Nanobody design against a phosphopantetheine-binding protein

The target is the phosphopantetheine-binding protein of Terasakiella pusilla.

Target sequence: MTKQMTREEVTEFLFSKEWVPGVTLDESSLDKTFSEVGLDSLDLLNVIVEFEDELEIDIDINGEENISTLNNVIDLILRIQADPKIQQVG

Starting nanobody, numbered sequentially along the chain: QVQLQESGGGLVQAGGSLRLSCAASGSSFASHSVGWYRQAPGKEREFVAGISGGGGTKYADSVKGRFTISRDNDTVYLQMNSLKPEDTAVYYCAALEEDPDHPFKADRYWGQGTQVTVSS

Computed backbone of the complex, before any changes:
């Protein structure tokens, strides 16, 4: 069961959710670091969980050290959903 | 592999209370952000409550006012009061290292879960 989102759909999903009250994400946010946009690691954990649920996949970010901006998260999501080796947990 | 260990689940009547604990084997939680999630049969996993390394807390709307998350250096707690049958689920904790520029260094800490069952 493979759901896929385009880059535009991933980006709109991010902008449509209220991850932190009073923090609005837009295109100017995409290349800022998480701390610059007001997101902490709990917020980012929630972002990943929401995409796992939306795409019906398991996202393993262990070893991913190039994730410091929202664009990095978008790139990760697009790469993982295209990679069939990320399919089963357990 | 480092594992998180949840405890404190069980069977309780509606209106009752439980206190869940989350600890990591061989690691300190002092600087980690920790979240509690739950999954009921046939439903998607949902966020319940979280606490950042700096002590900030967040709650899902469905549990605000009833659940309280807290921590000490080694353990994160979820106090669950006024429990309802819809709170029945397996509860999981997850942890991430708190670093403003490297927030996703180790998001592999999921516990095996602890069952919470609330009878009416």
């Amino acid at each position: 069961m493979t759901k896929q989102m385009t880059r535009e759909e991933v980006t709109e999903f991010l902008f449509s959710k209220e991850w932190v009250p009073g923090v609005t994400l837009d295109e100017s946010s995409l290349d800022k670091t998480f701390s610059e946009v007001g997101l902490d690691s709990l917020d980012l954990l929630n972002v990943i969980v929401e995409f796992e649920d939306e795409l019906e996949i398991d996202i393993d970010i262990n070893g991913e050290e190039n994730i410091s901006t929202l664009n990095n998260v978008i790139d990760l999501i697009l790469r993982i959903q295209a990679d069939p080796k990320i399919q089963q947990v357990g | 592999q480092v594992q998180l260990q949840e405890s404190g689940g069980g069977l309780v009547q509606a209106g009752g209370s439980l206190r869940l604990s989350c600890a990591a084997s061989g690691s300190s939680f002092a600087s980690h952000s920790v979240g509690w999630y739950r999954q009921a049969p046939g439903k998607e996993r949902e966020f319940v409550a979280g606490i950042s390394g700096g002590g900030g807390t967040k709650y899902a709307d469905s549990v605000k006012g009833r659940f309280t998350i807290s921590r000490d250096n080694d353990t994160v707690y979820l106090q669950m009061n006024s429990l309802k049958p819809e709170d029945t689920a397996v509860y999981y904790c997850a942890a991430l290292e708190e670093d403003p520029d490297h927030p996703f260094k180790a998001d592999r800490y999921w516990g095996q879960g602890t069952q919470v069952t609330v009878s009416s």

Every structure and every effect on binding described here comes from computation, not experiment.

1. In the binder, CDR1 Ser33 and CDR3 Glu98 both hydrogen-bond to target Ser41, and Ser33 also rests against target Leu42. What does Ser33Trp/Glu98Ser do?

Result: The candidate comes out far behind the starting design in the prediction, with no reliable binding pose. Tryptophan may be too large here, though the two swaps cannot be judged separately.

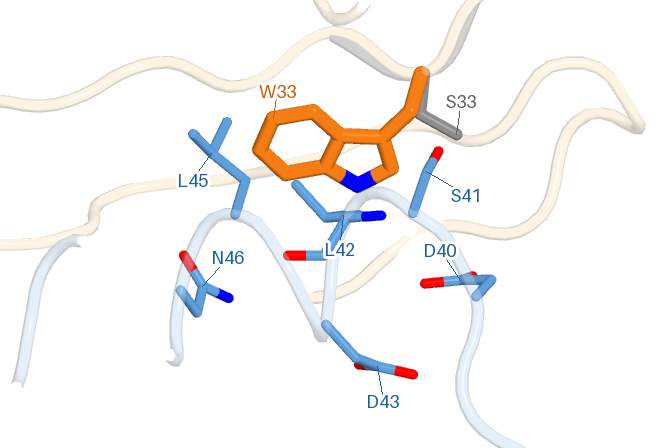
Ser33Trp overlaid on the starting pose near target Ser41 and Leu42, with the old side chain gray, the new one orange and target residues blue. Each close-up shows one of several predicted models, with close polar atoms joined by dashes; the text goes by what most predictions agree on, which may be fewer bonds.

2. Binder Ala106, in CDR3, only grazes target Asn62. How does Ala106Tyr fare?

Result: It is expected to help greatly, and this candidate becomes the incumbent. Tyr106 lies against target Leu44, Ile61 and Ile67, probably covering a hydrophobic patch that alanine cannot reach. Nearby, binder Phe104 gives up its contact with target Leu44.

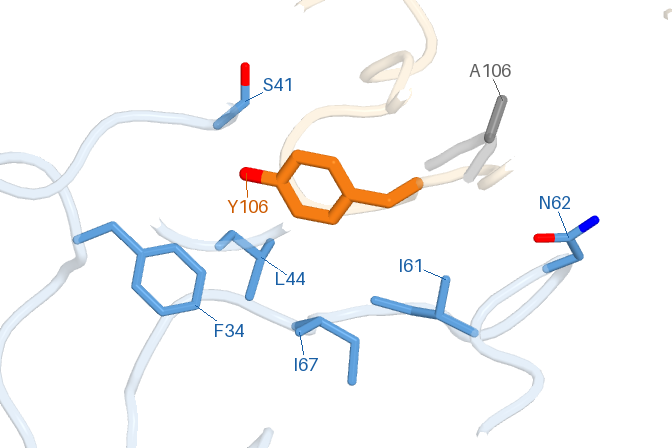
Ala106Tyr with target Leu44, Ile61, Asn62 and Ile67.

3. Binder Gly50, in CDR2, has marginal contact with target Leu42. What follows from Gly50Asn?

Result: The prediction puts it far behind the incumbent. Asn50 meets target Leu42, but binder Ser33 loses its hydrogen bond to that residue's backbone, and binder Tyr106 leaves target Ile61. A polar amide pressed against leucine may displace better contacts.

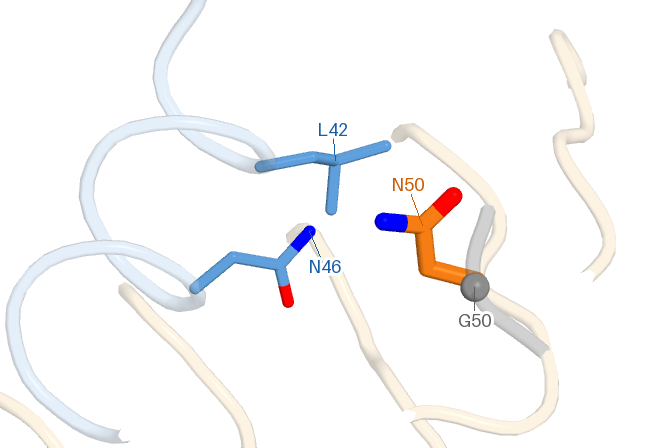
Gly50Asn beside target Leu42 and Asn46.

4. Binder Ser33 hydrogen-bonds to target Ser41 and Leu42, CDR2 Ser52 skims target Asp40 and Leu42, and CDR3 Arg108 forms salt bridges with target Glu52 and Asp58. What about Ser33Arg/Ser52Pro/Arg108Lys?

Result: Together these swaps are expected to hurt badly. Lys108 keeps both salt bridges and Pro52 contacts target Leu42, but Arg33 loses serine's hydrogen bonds, and the backbone bond from position 108 to target Asn62 disappears. A poor fit for the long arginine is one possible cause.

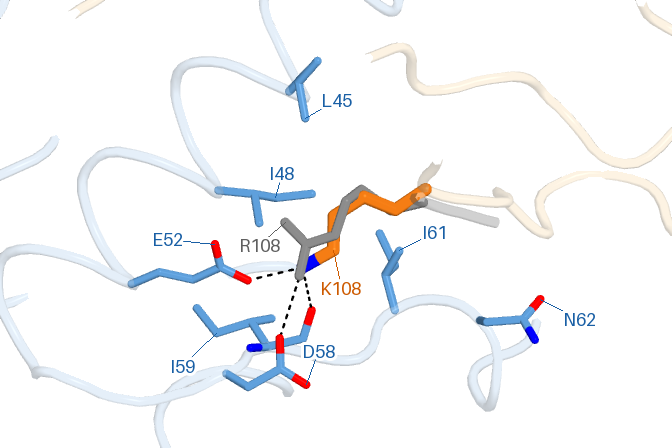
Arg108Lys with target Glu52, Asp58, Ile59 and Asn62.

5. In the binder, CDR2 Lys58 pairs with target Asp43, while CDR3 Ala94 touches target Leu45 and CDR3 Leu96 touches target Ser41, Leu44 and Leu45. How does Lys58Asn/Ala94Ile/Leu96Phe compare?

Result: It comes out behind in the prediction. Phe96 extends to target Ile48 and Ile61, but Asn58 loses the salt bridge and binder Trp110 separates from target Val49. Those losses may outweigh the added hydrophobic contact.

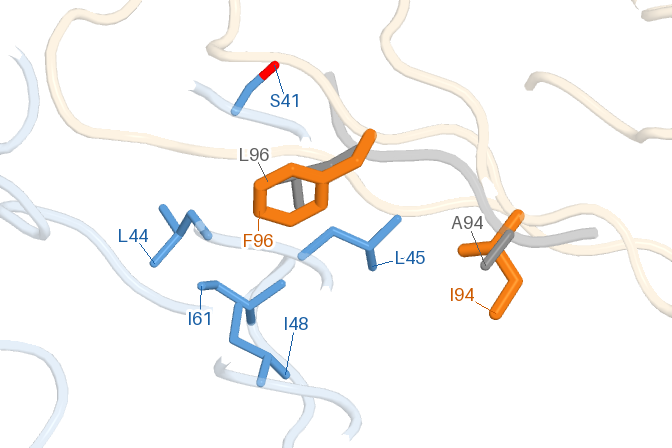
Leu96Phe and Ala94Ile with target Leu44, Leu45, Ile48 and Ile61.

6. Binder Ser52 sits just within reach of target Asp40 and Leu42. What is the effect of Ser52Ala?

Result: The prediction is essentially level, and the incumbent keeps serine. Alanine makes the same faint contacts, suggesting that the hydroxyl contributes little.

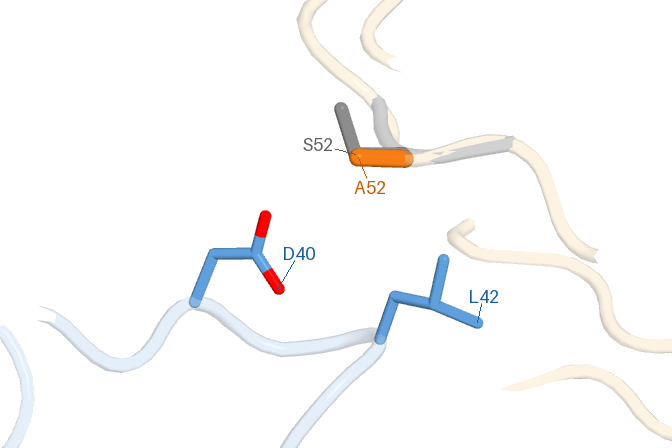
Ser52Ala beside target Asp40 and Leu42.

7. Binder Ser33 hydrogen-bonds to target Ser41 and Leu42, CDR3 Asp107 leans on target Asn62, and binder Arg108 pairs with target Glu52 and Asp58. What comes of Ser33Asn/Asp107Ser/Arg108Asn?

Result: This combination is expected to hurt. Asn108 bonds to the backbone of target Ile59 and Ile61 but has no salt bridges, Asn33 lacks serine's hydrogen bonds, and Ser107 hardly reaches the target. Any of these losses could contribute.

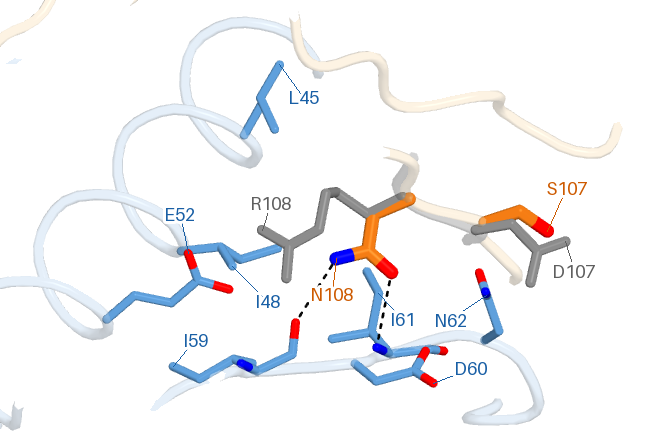
Arg108Asn and Asp107Ser with target Glu52, Ile59, Ile61 and Asn62.

8. In CDR3, Ala95 brushes target Leu45, while Phe104 makes backbone-to-backbone hydrogen bonds with target Asn66 and Ile67. Where does Ala95Pro/Phe104Leu land?

Result: Far behind in the prediction, which finds no dependable pose. Proline restricts the backbone and removes an amide hydrogen, so it may distort the base of CDR3, but its effect is not isolated.

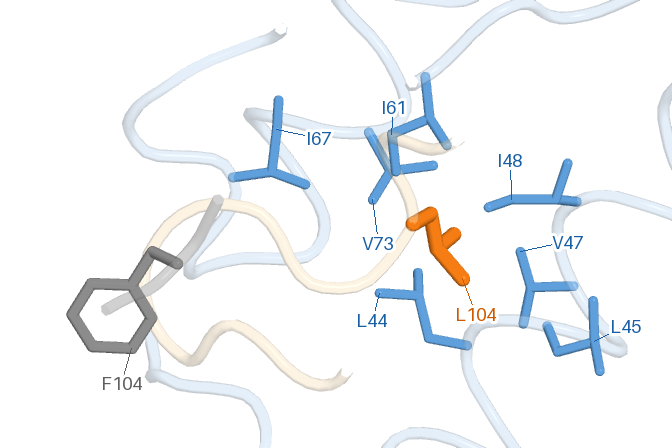
Phe104Leu overlaid on the incumbent's pose, with target Leu44, Ile48, Ile61 and Ile67.

9. CDR1 Gly35 scarcely meets target Leu42 and Leu45, binder Phe104 lies along target Asn66 to Ser68, and binder Tyr106 covers target Leu44, Ile61 and Ile67. What does Gly35Tyr/Phe104Ala/Tyr106Asp do?

Result: It is expected to hurt severely, and the binder cannot be placed with confidence. Crowding at position 35 and a charge facing the hydrophobic patch are both plausible causes.

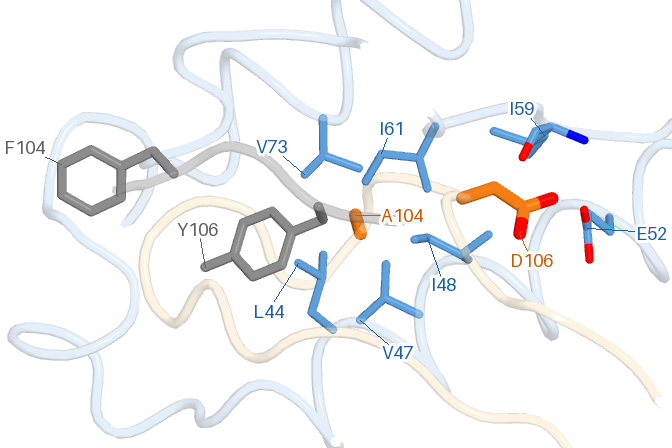
Phe104Ala and Tyr106Asp overlaid on the incumbent's pose, with target Leu44, Ile48 and Ile61.

10. Binder Gly35 lies near target Leu42 and Leu45, and binder Phe104 bonds through its backbone to target Asn66 and Ile67. How does Gly35Arg/Phe104Gly fare?

Result: The candidate falls behind in the prediction. Gly104 retains the bond to target Ile67. Arg35 touches both leucines and hydrogen-bonds to target Asn46, which loses its contacts with binder framework residues Tyr37 and Phe47. Arginine may therefore be displacing useful interactions.

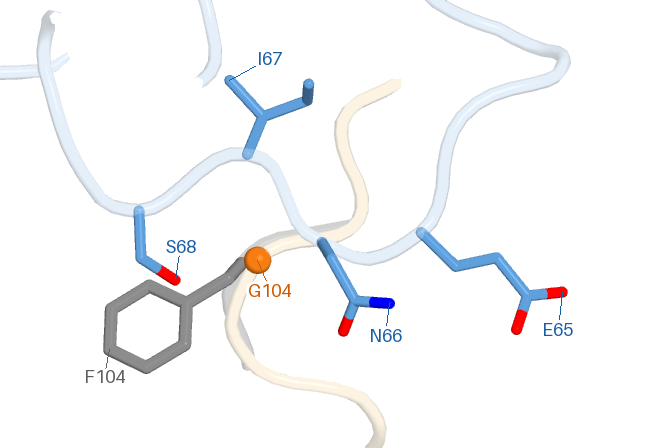
Phe104Gly alongside target Glu65, Asn66, Ile67 and Ser68.

11. In CDR3, Leu96 contacts target Ser41, Leu44 and Leu45, Phe104 follows target Asn66 to Ser68, and Tyr106 meets target Leu44, Ile61 and Ile67. What happens with Leu96Tyr/Phe104Gln/Tyr106Phe?

Result: It comes out far behind in the prediction. Gln104 preserves the backbone bonds and Tyr96 reaches target Ile61, while Phe106 gains target Phe34 but leaves both isoleucines. The two rings may compete for space, so the missing hydroxyl at 106 cannot be singled out.

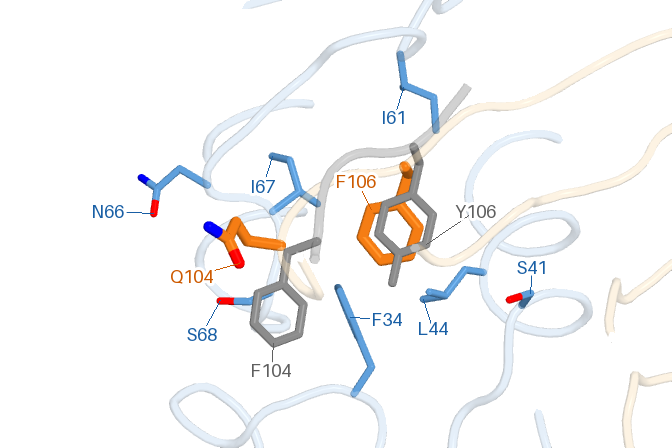
Tyr106Phe and Phe104Gln with target Phe34, Leu44, Ile61, Asn66 and Ile67.

12. Binder Gly50 and CDR3 Tyr109 lightly touch target Leu42 and Asn62, respectively, and binder Tyr106 occupies the hydrophobic patch. What about Gly50Ile/Tyr106Arg/Tyr109Pro?

Result: These swaps are expected to hurt greatly. Without a trustworthy pose, contacts cannot explain why, although bulk at 50, charge at 106 and a constrained backbone at 109 could each interfere.

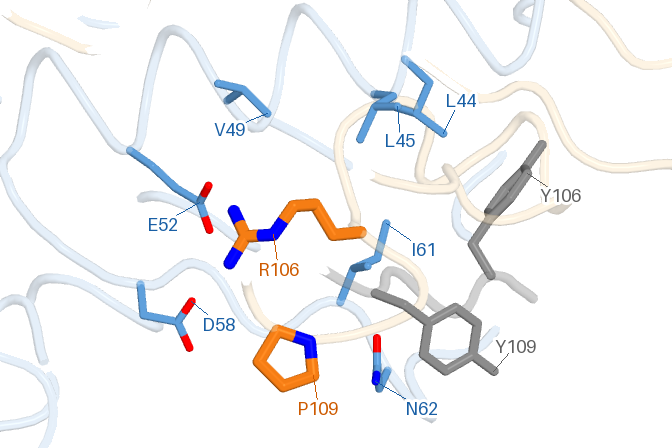
Tyr106Arg and Tyr109Pro overlaid on the incumbent's pose, with target Leu44, Ile61 and Asn62.

13. Binder Ser33 hydrogen-bonds to target Ser41 and Leu42, while binder Lys58 engages target Asp43 and the backbone of target Trp19. How does Ser33Ala/Lys58Arg compare?

Result: The prediction is about even, so the incumbent stays. Ala33 remains against both target residues without hydrogen bonds, and Arg58 trades the Trp19 bond for a salt bridge to target Asp40. Either serine's bonds matter little or the changes offset each other.

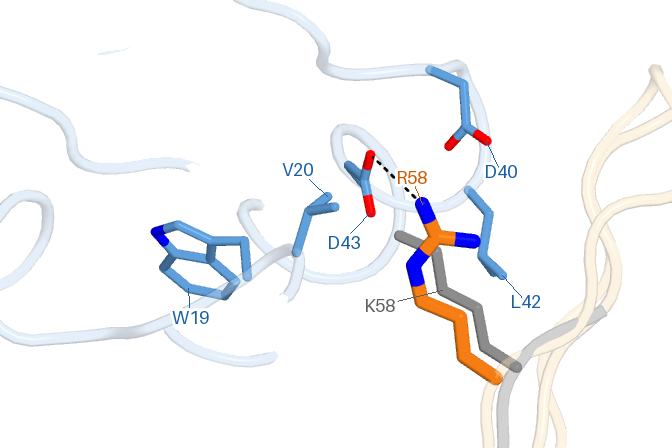
Lys58Arg with target Trp19, Asp40, Leu42 and Asp43.

14. Binder Gly35 makes only glancing contact with target Leu42 and Leu45. What does Gly35Tyr do alone?

Result: It drops far behind in the prediction and yields no credible pose. There is probably too little room for a large side chain, which also fits the outcomes of candidates 9 and 10.

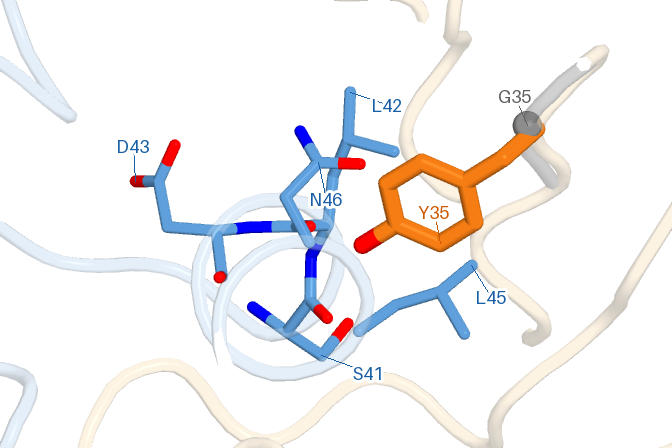
Gly35Tyr overlaid on the incumbent's pose, with target Leu42, Leu45 and Asn46.

15. Binder Ser33 bonds to target Ser41 and Leu42, and binder Phe104 rests along target Asn66, Ile67 and Ser68. What comes of Ser33Ala/Phe104Gly?

Result: The pair comes out ahead in the prediction, and both swaps enter the incumbent. Ala33 stays against its two target neighbors, Gly104 keeps the backbone bonds to target Asn66 and Ile67, and the backbone of binder Gly53 gains a bond to target Ser41. The ring at 104 appears dispensable, and glycine may let the loop settle more easily, though neither swap is tested alone.

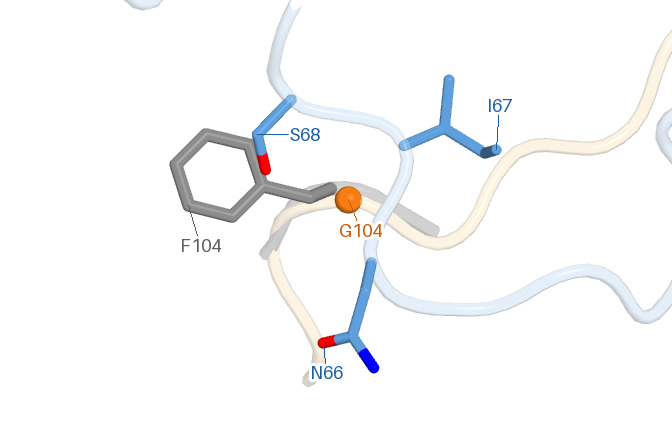
Phe104Gly alongside target Asn66, Ile67 and Ser68.

16. CDR1 His32 and CDR3 Glu97 have no lasting target contacts, while binder Arg108 touches target Leu45 and pairs with target Glu52 and Asp58. Where does His32Tyr/Glu97Arg/Arg108Tyr land?

Result: It is expected to help, and all three swaps are carried forward. Tyr108 gives up the salt bridges but hydrogen-bonds to target Glu52 and lies against target Leu45, Ile48 and Ile61. Binder Leu96 gains target Ile48, and binder Tyr106 gains target Phe34. A ring with a polar tip plausibly suits this hydrophobic surface and its acidic edge. Tyr32 and Arg97 remain out of steady contact but could contribute indirectly.

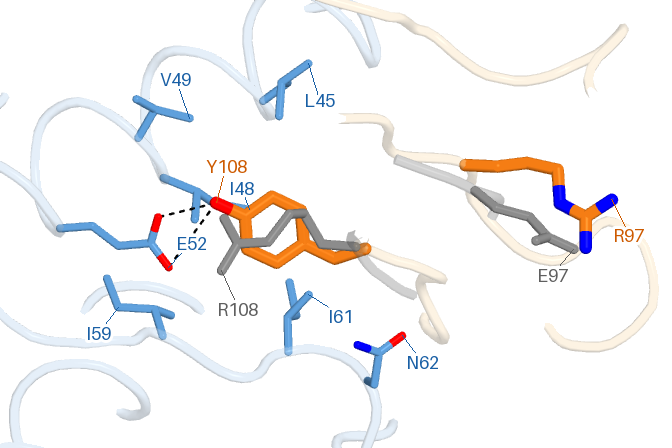
Arg108Tyr and Glu97Arg with target Leu45, Ile48, Glu52 and Ile61.

17. Binder Lys58 now touches target Leu42 and forms a salt bridge with target Asp43. What is the effect of Lys58Arg alone?

Result: Predicted binding is about unchanged, and lysine stays. Arginine keeps both contacts and adds a bond to the backbone of target Trp19, suggesting that the shared positive charge matters more than the extra bond.

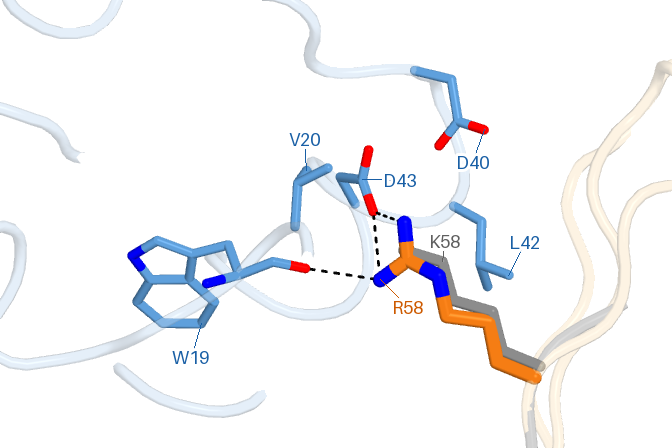
Lys58Arg near target Trp19, Leu42 and Asp43.

18. Binder Ala94 now only skims target Leu45. How does Ala94Met fare?

Result: The swap is expected to hurt and is not kept. Met94 reaches target Leu45, but binder Trp110 loses target Val49. The same loss accompanies isoleucine in candidate 5, so bulk here probably disturbs that framework contact.

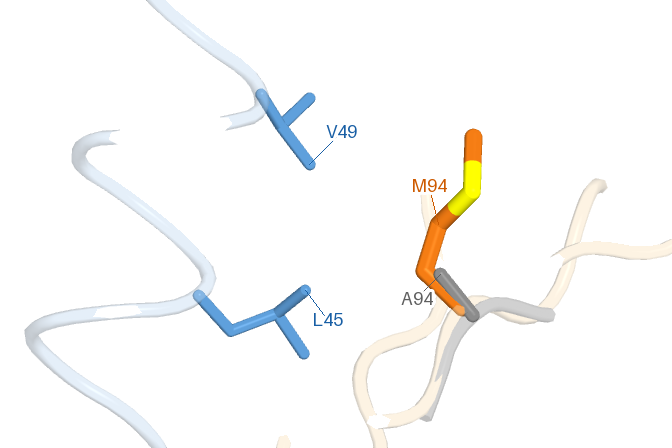
Ala94Met beside target Leu45 and Val49.

The best design overall is candidate 16, which carries His32Tyr/Ser33Ala/Glu97Arg/Phe104Gly/Ala106Tyr/Arg108Tyr. It comes out far ahead of the start in the prediction, with a confidently modelled interface.

Final sequence: QVQLQESGGGLVQAGGSLRLSCAASGSSFASYAVGWYRQAPGKEREFVAGISGGGGTKYADSVKGRFTISRDNDTVYLQMNSLKPEDTAVYYCAALREDPDHPGKYDYYWGQGTQVTVSS

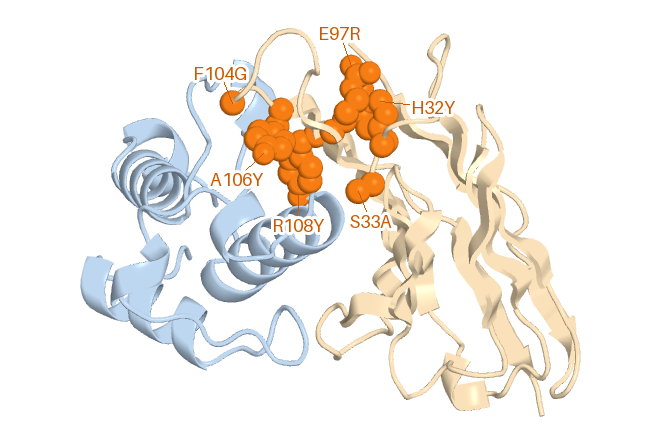
The whole final complex, with the target pale blue, the binder pale orange and side chains that differ from the start as orange spheres.

What does this target want from a binder? The predictions favor a CDR3 that covers its hydrophobic surface. The clearest case is binder Tyr106 on target Phe34, Leu44, Ile61 and Ile67. Binder Leu96 and Tyr108 extend that cover over target Leu45 and Ile48, with Tyr108 also bonding to target Glu52. Binder position 104 holds target Asn66 and Ile67 through its backbone, and glycine suffices there.

Around this core, the predictions favor a small residue at binder position 33, against target Ser41 and Leu42, and lysine or arginine at 58, opposite target Asp43. The binder's framework completes the interface, with Tyr37 and Phe47 at target Asn46, Arg45 at target Asp53, and Trp110 at target Val49.

Single swaps argue against enlarging binder Gly35, Gly50 or Ala94, even when doing so adds a contact. Bulk at 33, aromatic rings at 96, charge at 106 and proline at 95 or 109 also look unfavorable in the predictions, though each appears only alongside other swaps.